Nanobody edits against an MTH1187 family thiamine-binding protein

Target, an MTH1187 family thiamine-binding protein from the DPANN group: MLAQVSIFPTDKGASVSEYVVDAIRYIRSECRHRGMGCEVTSMATLIEGGMDDVYGVVIGAHRILRARSDRVYLVMTIDDRKDRQDSITRKKARIEELLLKG

Starting nanobody, numbered sequentially along the chain: QVQLQESGGGLVQAGGSLRLSCAASERISSFRFMGWFRQGPGKEREFAAAILIDEGLTYYADSVKGRFTISRDNDKNTVYLQMNSLKPDDTAVYYCAALRPKLYFDLLKPSDYDYWGQGTQVTVSS

Predicted starting complex, target first:
Amino acid sequence: MLAQVSIFPTDKGASVSEYVVDAIRYIRSECRHRGMGCEVTSMATLIEGGMDDVYGVVIGAHRILRARSDRVYLVMTIDDRKDRQDSITRKKARIEELLLKG
Amino acid sequence: QVQLQESGGGLVQAGGSLRLSCAASERISSFRFMGWFRQGPGKEREFAAAILIDEGLTYYADSVKGRFTISRDNDKNTVYLQMNSLKPDDTAVYYCAALRPKLYFDLLKPSDYDYWGQGTQVTVSS
């Protein structure tokens, strides 16, 4: 399962960046411990792993932020394809290959 | 068997400070979180602070934020709670708790923690 995750508190005003960085650090740490793929982009964090691990990481990030905030905004986009692994790396490599040909 | 042993509790005047320690019988790097809960007279056990052992990220209840600091020493297998500017309302039994890696958990929920110390009394007089 591949997921794109953007999560942040909505009640922190100018201080929001500190909380976003903490959520990203948490997500990266969980992915490492669970053997998941993880890539931070300018707009989101991409994670890849088993369905329960992906949801578990996102739920954990959500609860971490809710421990410090009264309102959390989460956008999650999921591509769930049976018997696929390394989709983050594979999609990036495929795009780079096509760009070189064209 | 994992054992957690708290120390450092006692009687202190309001405005004073205490440092609690929690020594683990195994390497704390085997835990995802370690933290402190407290239970005041006639109250339920409530979350006070936690630390993500790997990254050192810290989390606090609003009632203690800015006054309490959680930290860890991996070499000593120990987690600390520095409590400053203590108030009578901080009077409680303080419990150390540890949480192993698991699929789902709630950091604030006592029942999601796998191991508990026996507690240490902190009493803050006015």

All structures and all gains or losses in binding were computed, and none was checked by experiment.

Design 1. E55W and Y104S were made in the starting nanobody, the first reference. In CDR2, Glu55 formed salt bridges with target Arg25 and Arg32; in CDR3, Tyr104 hydrogen-bonded to target Asp52 and lay against Gly56 and Ile59. Predicted binding was reduced. The nanobody could not be placed reliably, perhaps because a charge pairing and an aromatic contact disappeared together.

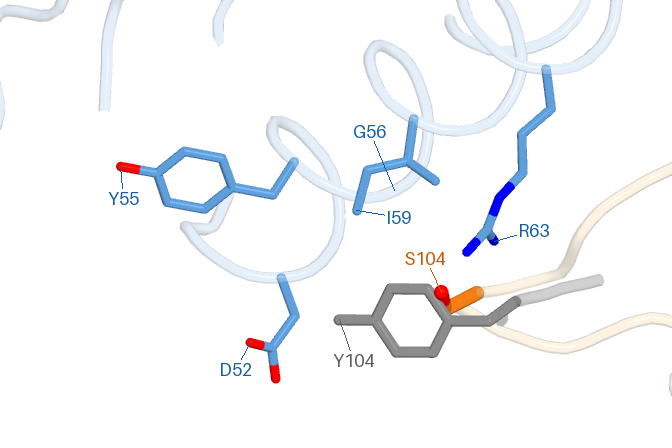
Y104S near target Asp52, Gly56 and Ile59, with the old side chain gray, the new one orange and target residues blue. Only one of the repeated predictions is pictured each time, with dashes for its possible hydrogen bonds; a bond that most other predictions lack is treated as absent in the text.

Design 2. F33Y changed a CDR1 ring resting on target Tyr26 and Ile64, and L103I a CDR3 side chain against target Asp52 and Asp53. The design was predicted to bind more tightly and became the reference. Tyr33 gave up the old packing for a hydrogen bond to target Glu30, while Ile103 kept the Asp52 contact and a backbone hydrogen bond to target Arg34. Binder Arg32 gained hydrogen bonds too, so a better polar fit may have contributed.

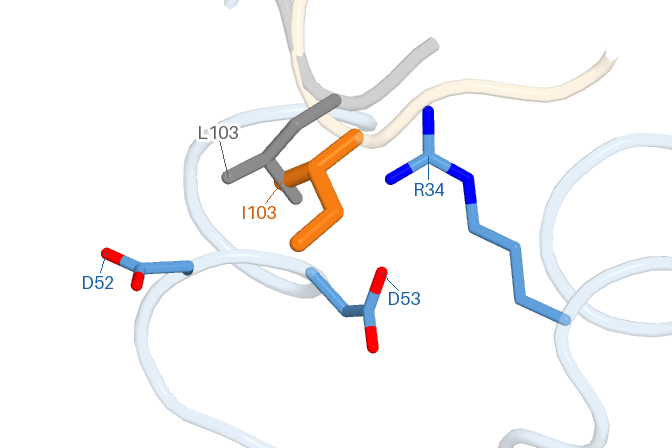
L103I beside target Arg34, Asp52 and Asp53.

Design 3. E55Q neutralized the partner of target Arg32, and Y104K replaced the ring covering target Asp52, Tyr55, Gly56 and Ile59. Predicted binding fell sharply, with no dependable docking arrangement. Although lysine could pair with an aspartate, it probably suited this largely nonpolar patch poorly.

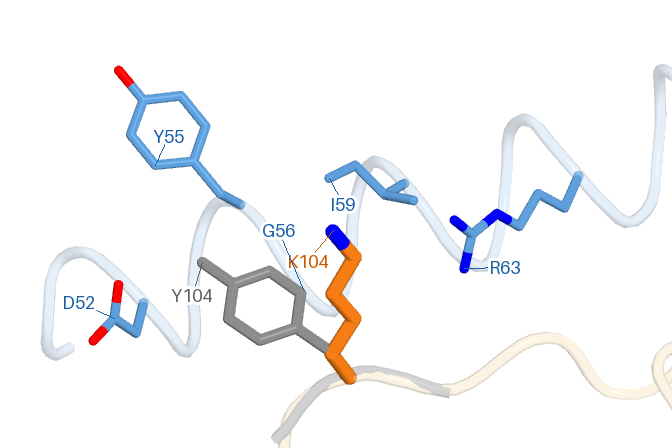
Y104K, laid onto the earlier design's pose, near target Asp52, Tyr55, Gly56 and Ile59.

Design 4. R32Q replaced the CDR1 arginine that bonded to target Ser29, Glu30 and His33, and D106Y the CDR3 aspartate paired with target Arg63. The edits were predicted to be very harmful. The binding mode became uncertain, plausibly because two salt bridges were removed at once.

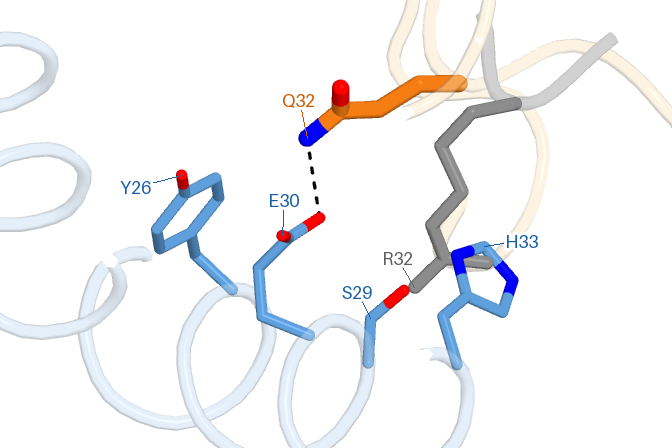
R32Q with target Tyr26, Ser29, Glu30 and His33.

Design 5. R32N shortened the same arginine, and K102S replaced a CDR3 lysine that only grazed target Arg34. This design scored below the reference in predicted binding. Asn32 held target His33 but lost Ser29 and Glu30, while Ser102 remained marginal. The lost bonds were a possible cause, though the edits were not separated.

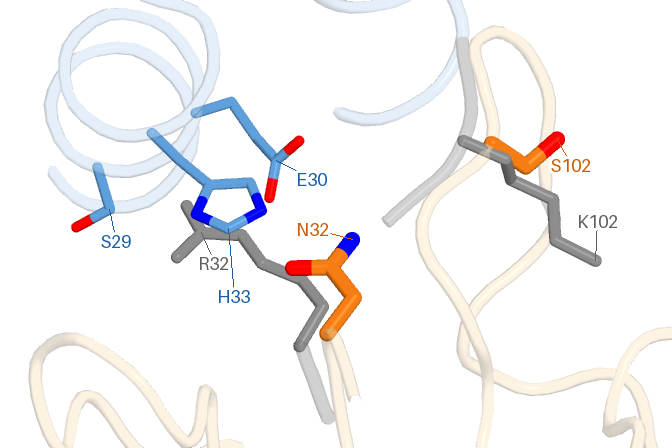
R32N and K102S, shown with target Ser29, Glu30 and His33.

Design 6. Y33V removed the hydroxyl bonded to target Glu30, and Y104R exchanged the ring over target Gly56 and Ile59 for a charged chain. The nanobody was predicted to bind much more weakly. No convincing complex emerged; as in design 3, a cation may have been a poor substitute for the ring.

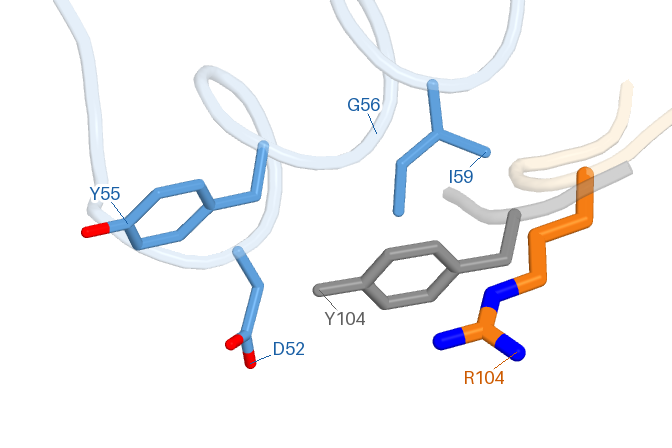
Y104R near target Asp52, Tyr55, Gly56 and Ile59.

Design 7. R32N, at the contact with target Ser29, Glu30 and His33, was combined with E55D, which shortened the acid bonded to target Ser29 and Arg32. Predicted binding was essentially unchanged, and the reference was retained. Asp55 preserved both bonds, suggesting that charge mattered more than length there. Asn32 again held only target His33, so the binder's arginine was not always indispensable.

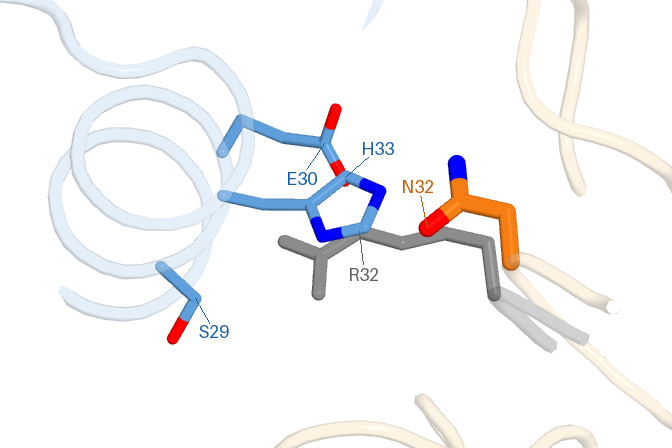
R32N beside target Ser29, Glu30 and His33.

Design 8. L52F enlarged a CDR2 residue at the fringe of target Ser29, and Y104R again replaced the ring on target Gly56 and Ile59. The pair was predicted to impair binding severely and gave no trustworthy placement. The shared failure with design 6 pointed toward Arg104, although crowding by Phe52 remained possible.

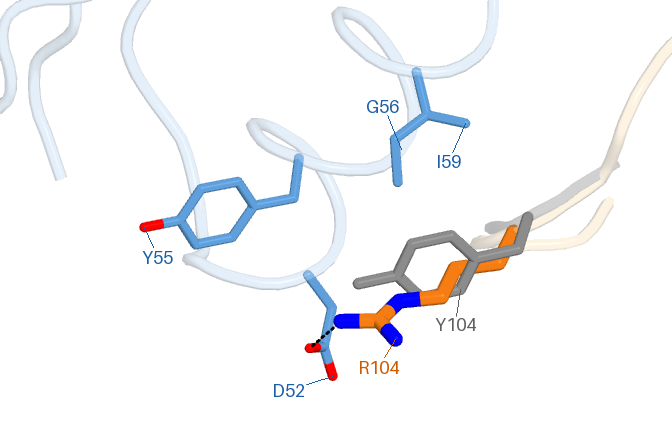
Y104R with target Asp52, Tyr55, Gly56 and Ile59.

Design 9. L52V and L99V trimmed two leucines, the first just brushing target Ser29 and the second, in CDR3, lacking any stable target contact. Predicted binding was greatly improved, making this the reference. Neither valine added a contact, although binder Asp54 gained a hydrogen bond to target His33. The contacts did not explain so large a gain; the smaller side chains may have let the loops settle better.

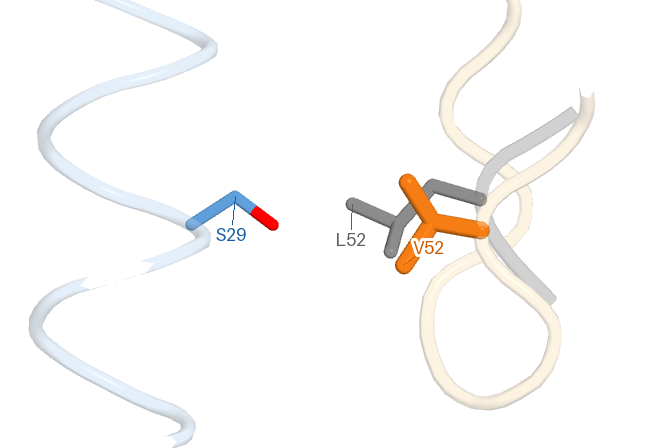
L52V near target Ser29.

Design 10. L57V shortened a CDR2 side chain against target Arg25, and F105D replaced a CDR3 ring lightly touching target Tyr26, Gly60 and Arg63. The design scored far below the reference in predicted binding, and its orientation was unresolved. Placing a carboxylate near target Glu30 may have been unfavorable.

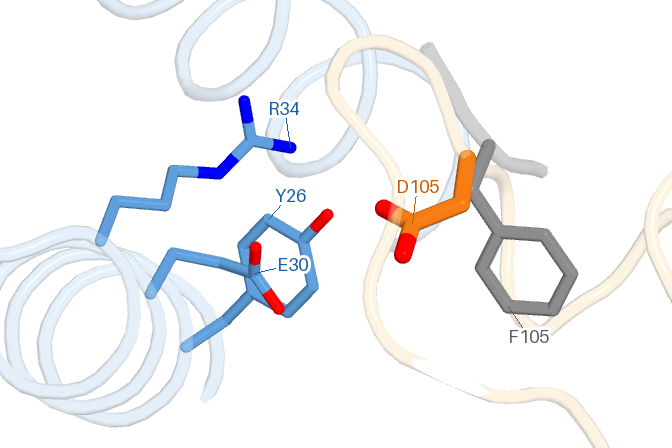
F105D with target Tyr26, Glu30 and Arg34.

Design 11. D54T altered the CDR2 acid bonded to target His33, and I103T the residue contacting target Arg34 and Asp52. The edits were predicted to be harmless but were not kept. Thr54 lost steady contact, implying that the histidine bond was dispensable. Thr103, branched like isoleucine, retained both the backbone bond and the packing.

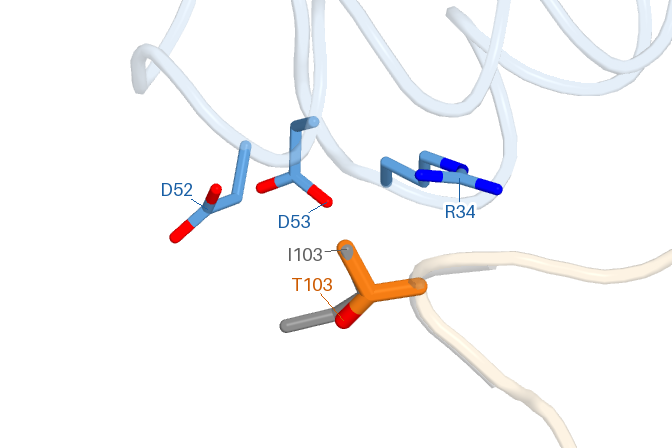
I103T beside target Arg34, Asp52 and Asp53.

Design 12. Y104F removed the hydroxyl from the ring bonded to target Asp52, and F105Y added one to the ring skimming target Tyr26, Gly60 and Arg63. The exchange was predicted to improve binding and became the reference. Phe104 lost the Asp52 bond but stayed on target Gly56 and Ile59, suggesting that the ring was the important feature. Tyr105 packed against target Glu30 and made a backbone hydrogen bond with target Arg63, which may have seated the loop more firmly.

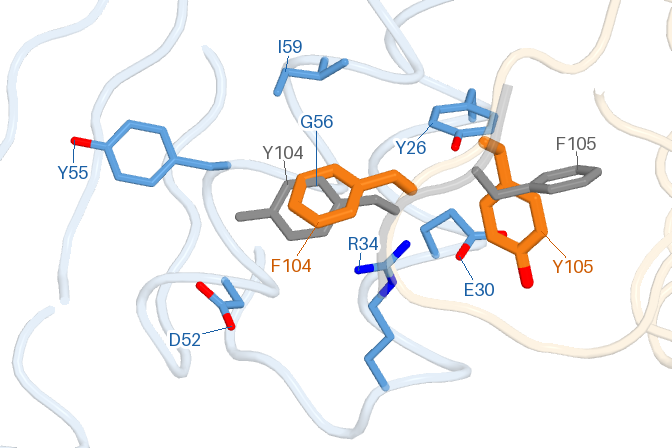
Y104F and F105Y among target Tyr26, Glu30, Asp52, Gly56 and Ile59.

Design 13. Y33R replaced the tyrosine bonded to target Glu30, and L107P a CDR3 leucine resting on target Ile64. Predicted binding stayed about level, leaving the reference in place. Arg33 made no lasting contact despite its complementary charge, while Pro107 touched both target Tyr26 and Ile64. The added packing may have offset the lost bond.

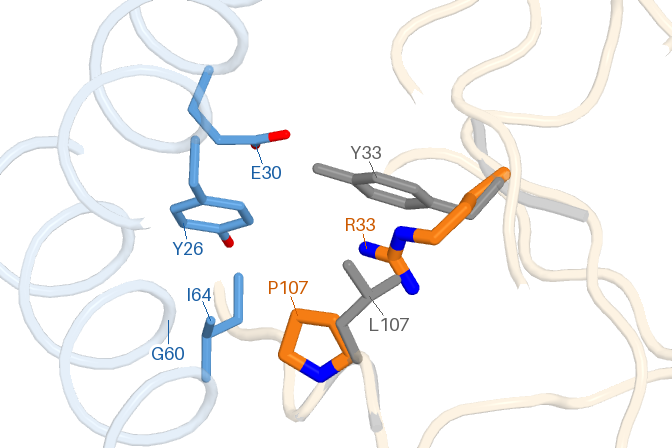
L107P and Y33R near target Tyr26, Glu30, Gly60 and Ile64.

Design 14. R32N, at the arginine paired with target Glu30, accompanied Y105F, which reverted the ring contacting target Glu30 and Arg63. The design was predicted to bind far more weakly. Asn32 bonded only to target His33, and Phe105 returned to glancing contacts. Given the tolerance seen in design 7, the loss may have reflected weakening two contacts with Glu30 together.

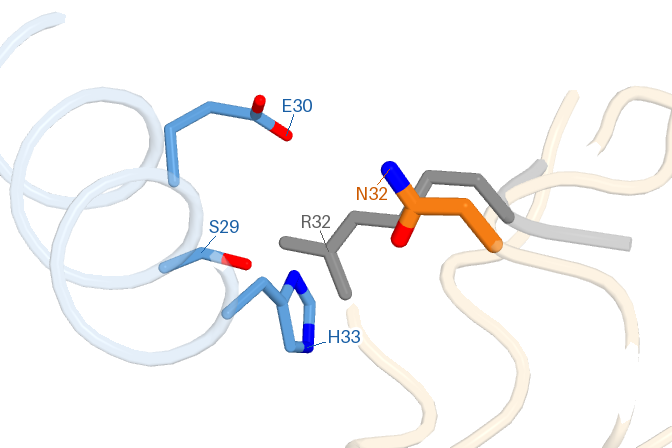
R32N with target Ser29, Glu30 and His33.

Design 15. Y105K replaced that same ring, and D106Y removed the salt bridge to target Arg63. Predicted binding was greatly reduced. Lys105 scarcely reached target Tyr26, while Tyr106 spread over target Ile59, Gly60 and Arg63. The new packing apparently could not replace the charge pair and the contacts of Tyr105.

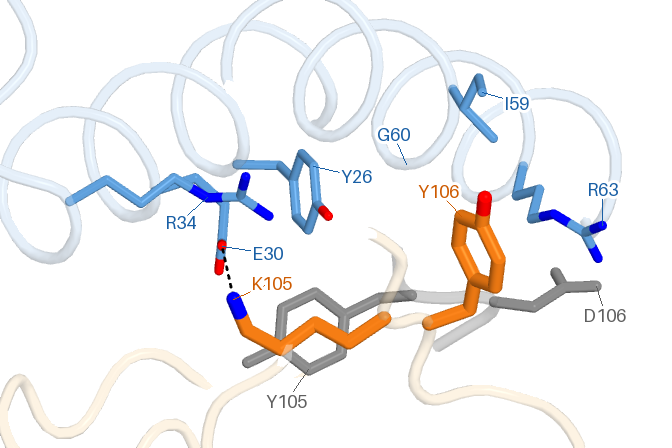
D106Y and Y105K near target Tyr26, Glu30, Ile59, Gly60 and Arg63.

Design 16. In CDR2, L57M changed the residue against target Arg25, and Y59W a ring that packed on target Tyr26 and bonded to its backbone. The pair was predicted to be neutral and was not adopted. Met57 also reached target Ser29, and Trp59 traded the hydrogen bond for contact with target Ile64, changes that probably balanced out.

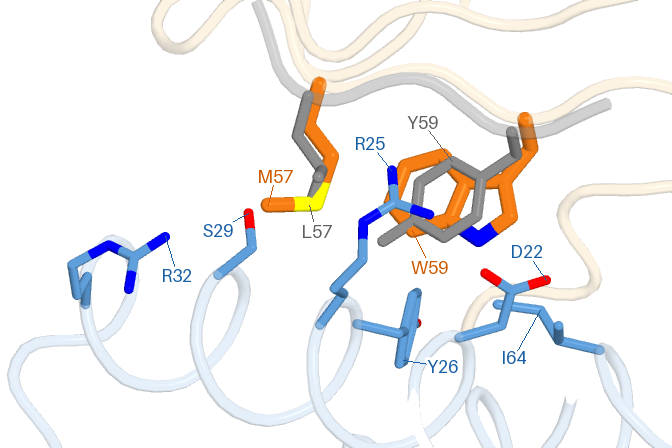
Y59W and L57M with target Arg25, Tyr26, Ser29 and Ile64.

Design 17. R32N again replaced the partner of target Ser29, Glu30 and His33, while I103M changed the residue against target Asp52. The edits were predicted to impair binding strongly, leaving no well-defined complex. Earlier Asn32 designs had still docked, so the flexible methionine may have added to the damage.

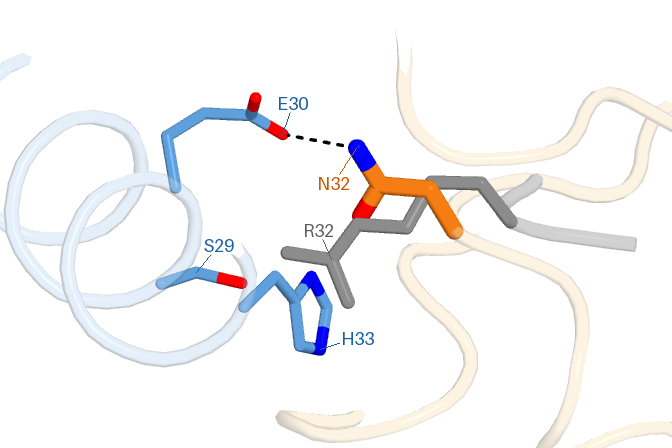
R32N near target Ser29, Glu30 and His33.

Design 18. R32H put a shorter, mostly neutral ring at the salt bridge to target Glu30, and L107Q made the contact with target Ile64 polar. Predicted binding dropped steeply, and the placement was unreliable. Histidine probably could not sustain the charge pair, and glutamine was an unlikely match for a hydrophobic neighbor.

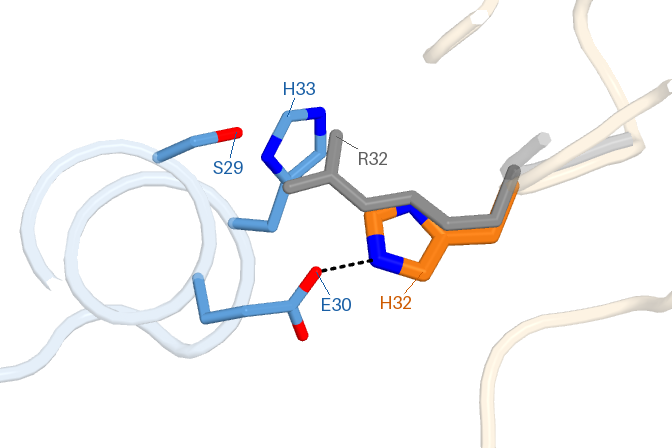
R32H beside target Ser29, Glu30 and His33.

Design 19. L57I and L108I reshaped leucines lying against target Arg25 and, in CDR3, against target Ala67 and Arg68. Predicted binding was practically unchanged, and the reference stood. Ile57 still touched Arg25, and Ile108 kept Ala67 but lost Arg68, suggesting that either isomer supplied adequate nonpolar packing.

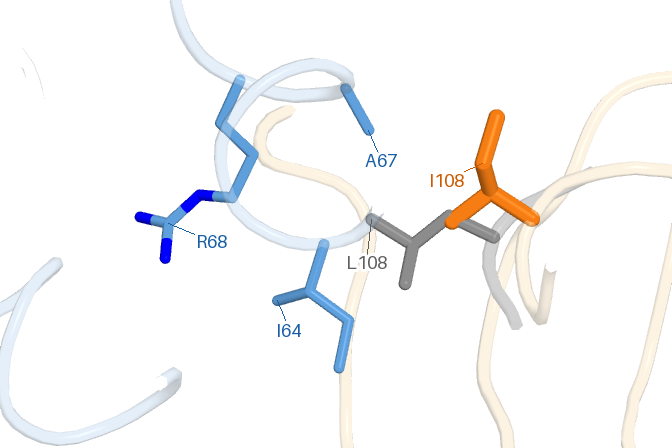
L108I with target Ile64, Ala67 and Arg68.

Design 12 was the best overall, carrying F33Y, L52V, L99V, L103I, Y104F and F105Y. It had a confidently modelled interface and was predicted to bind far more tightly than the starting nanobody.

Final sequence: QVQLQESGGGLVQAGGSLRLSCAASERISSFRYMGWFRQGPGKEREFAAAIVIDEGLTYYADSVKGRFTISRDNDKNTVYLQMNSLKPDDTAVYYCAAVRPKIFYDLLKPSDYDYWGQGTQVTVSS

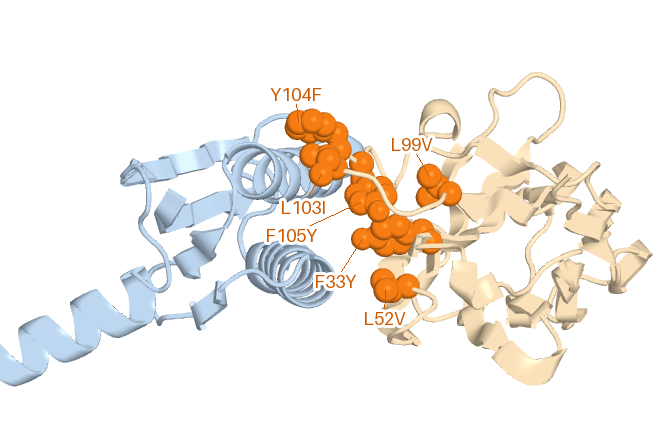
The final complex, with the target pale blue, the binder pale orange and side chains that differ from the start as orange spheres.

Because edits came in pairs, individual preferences remained inferences. The predictions favored aromatic rings in CDR3: phenylalanine at binder position 104 over target Gly56 and Ile59, and tyrosine at 105 between target Glu30 and Arg63. Around these they favored complementary charges, with binder Arg32 facing target Glu30, an acid at 55 facing target Arg32, and Asp106 facing target Arg63. In the final model, framework Asp62 and Lys65 also paired with target Arg68 and Asp22, respectively.

The predictions further favored valines at binder positions 52 and 99, a branched residue at 103, and nonpolar side chains at 57, 107 and 108 against target Arg25, Ile64 and Ala67. Positions 33, 54 and 59 allowed some variation. Designs with serine at 104, a charge at 104 or 105, tyrosine at 106 or glutamine at 107 were disfavored, as were most that gave up binder Arg32.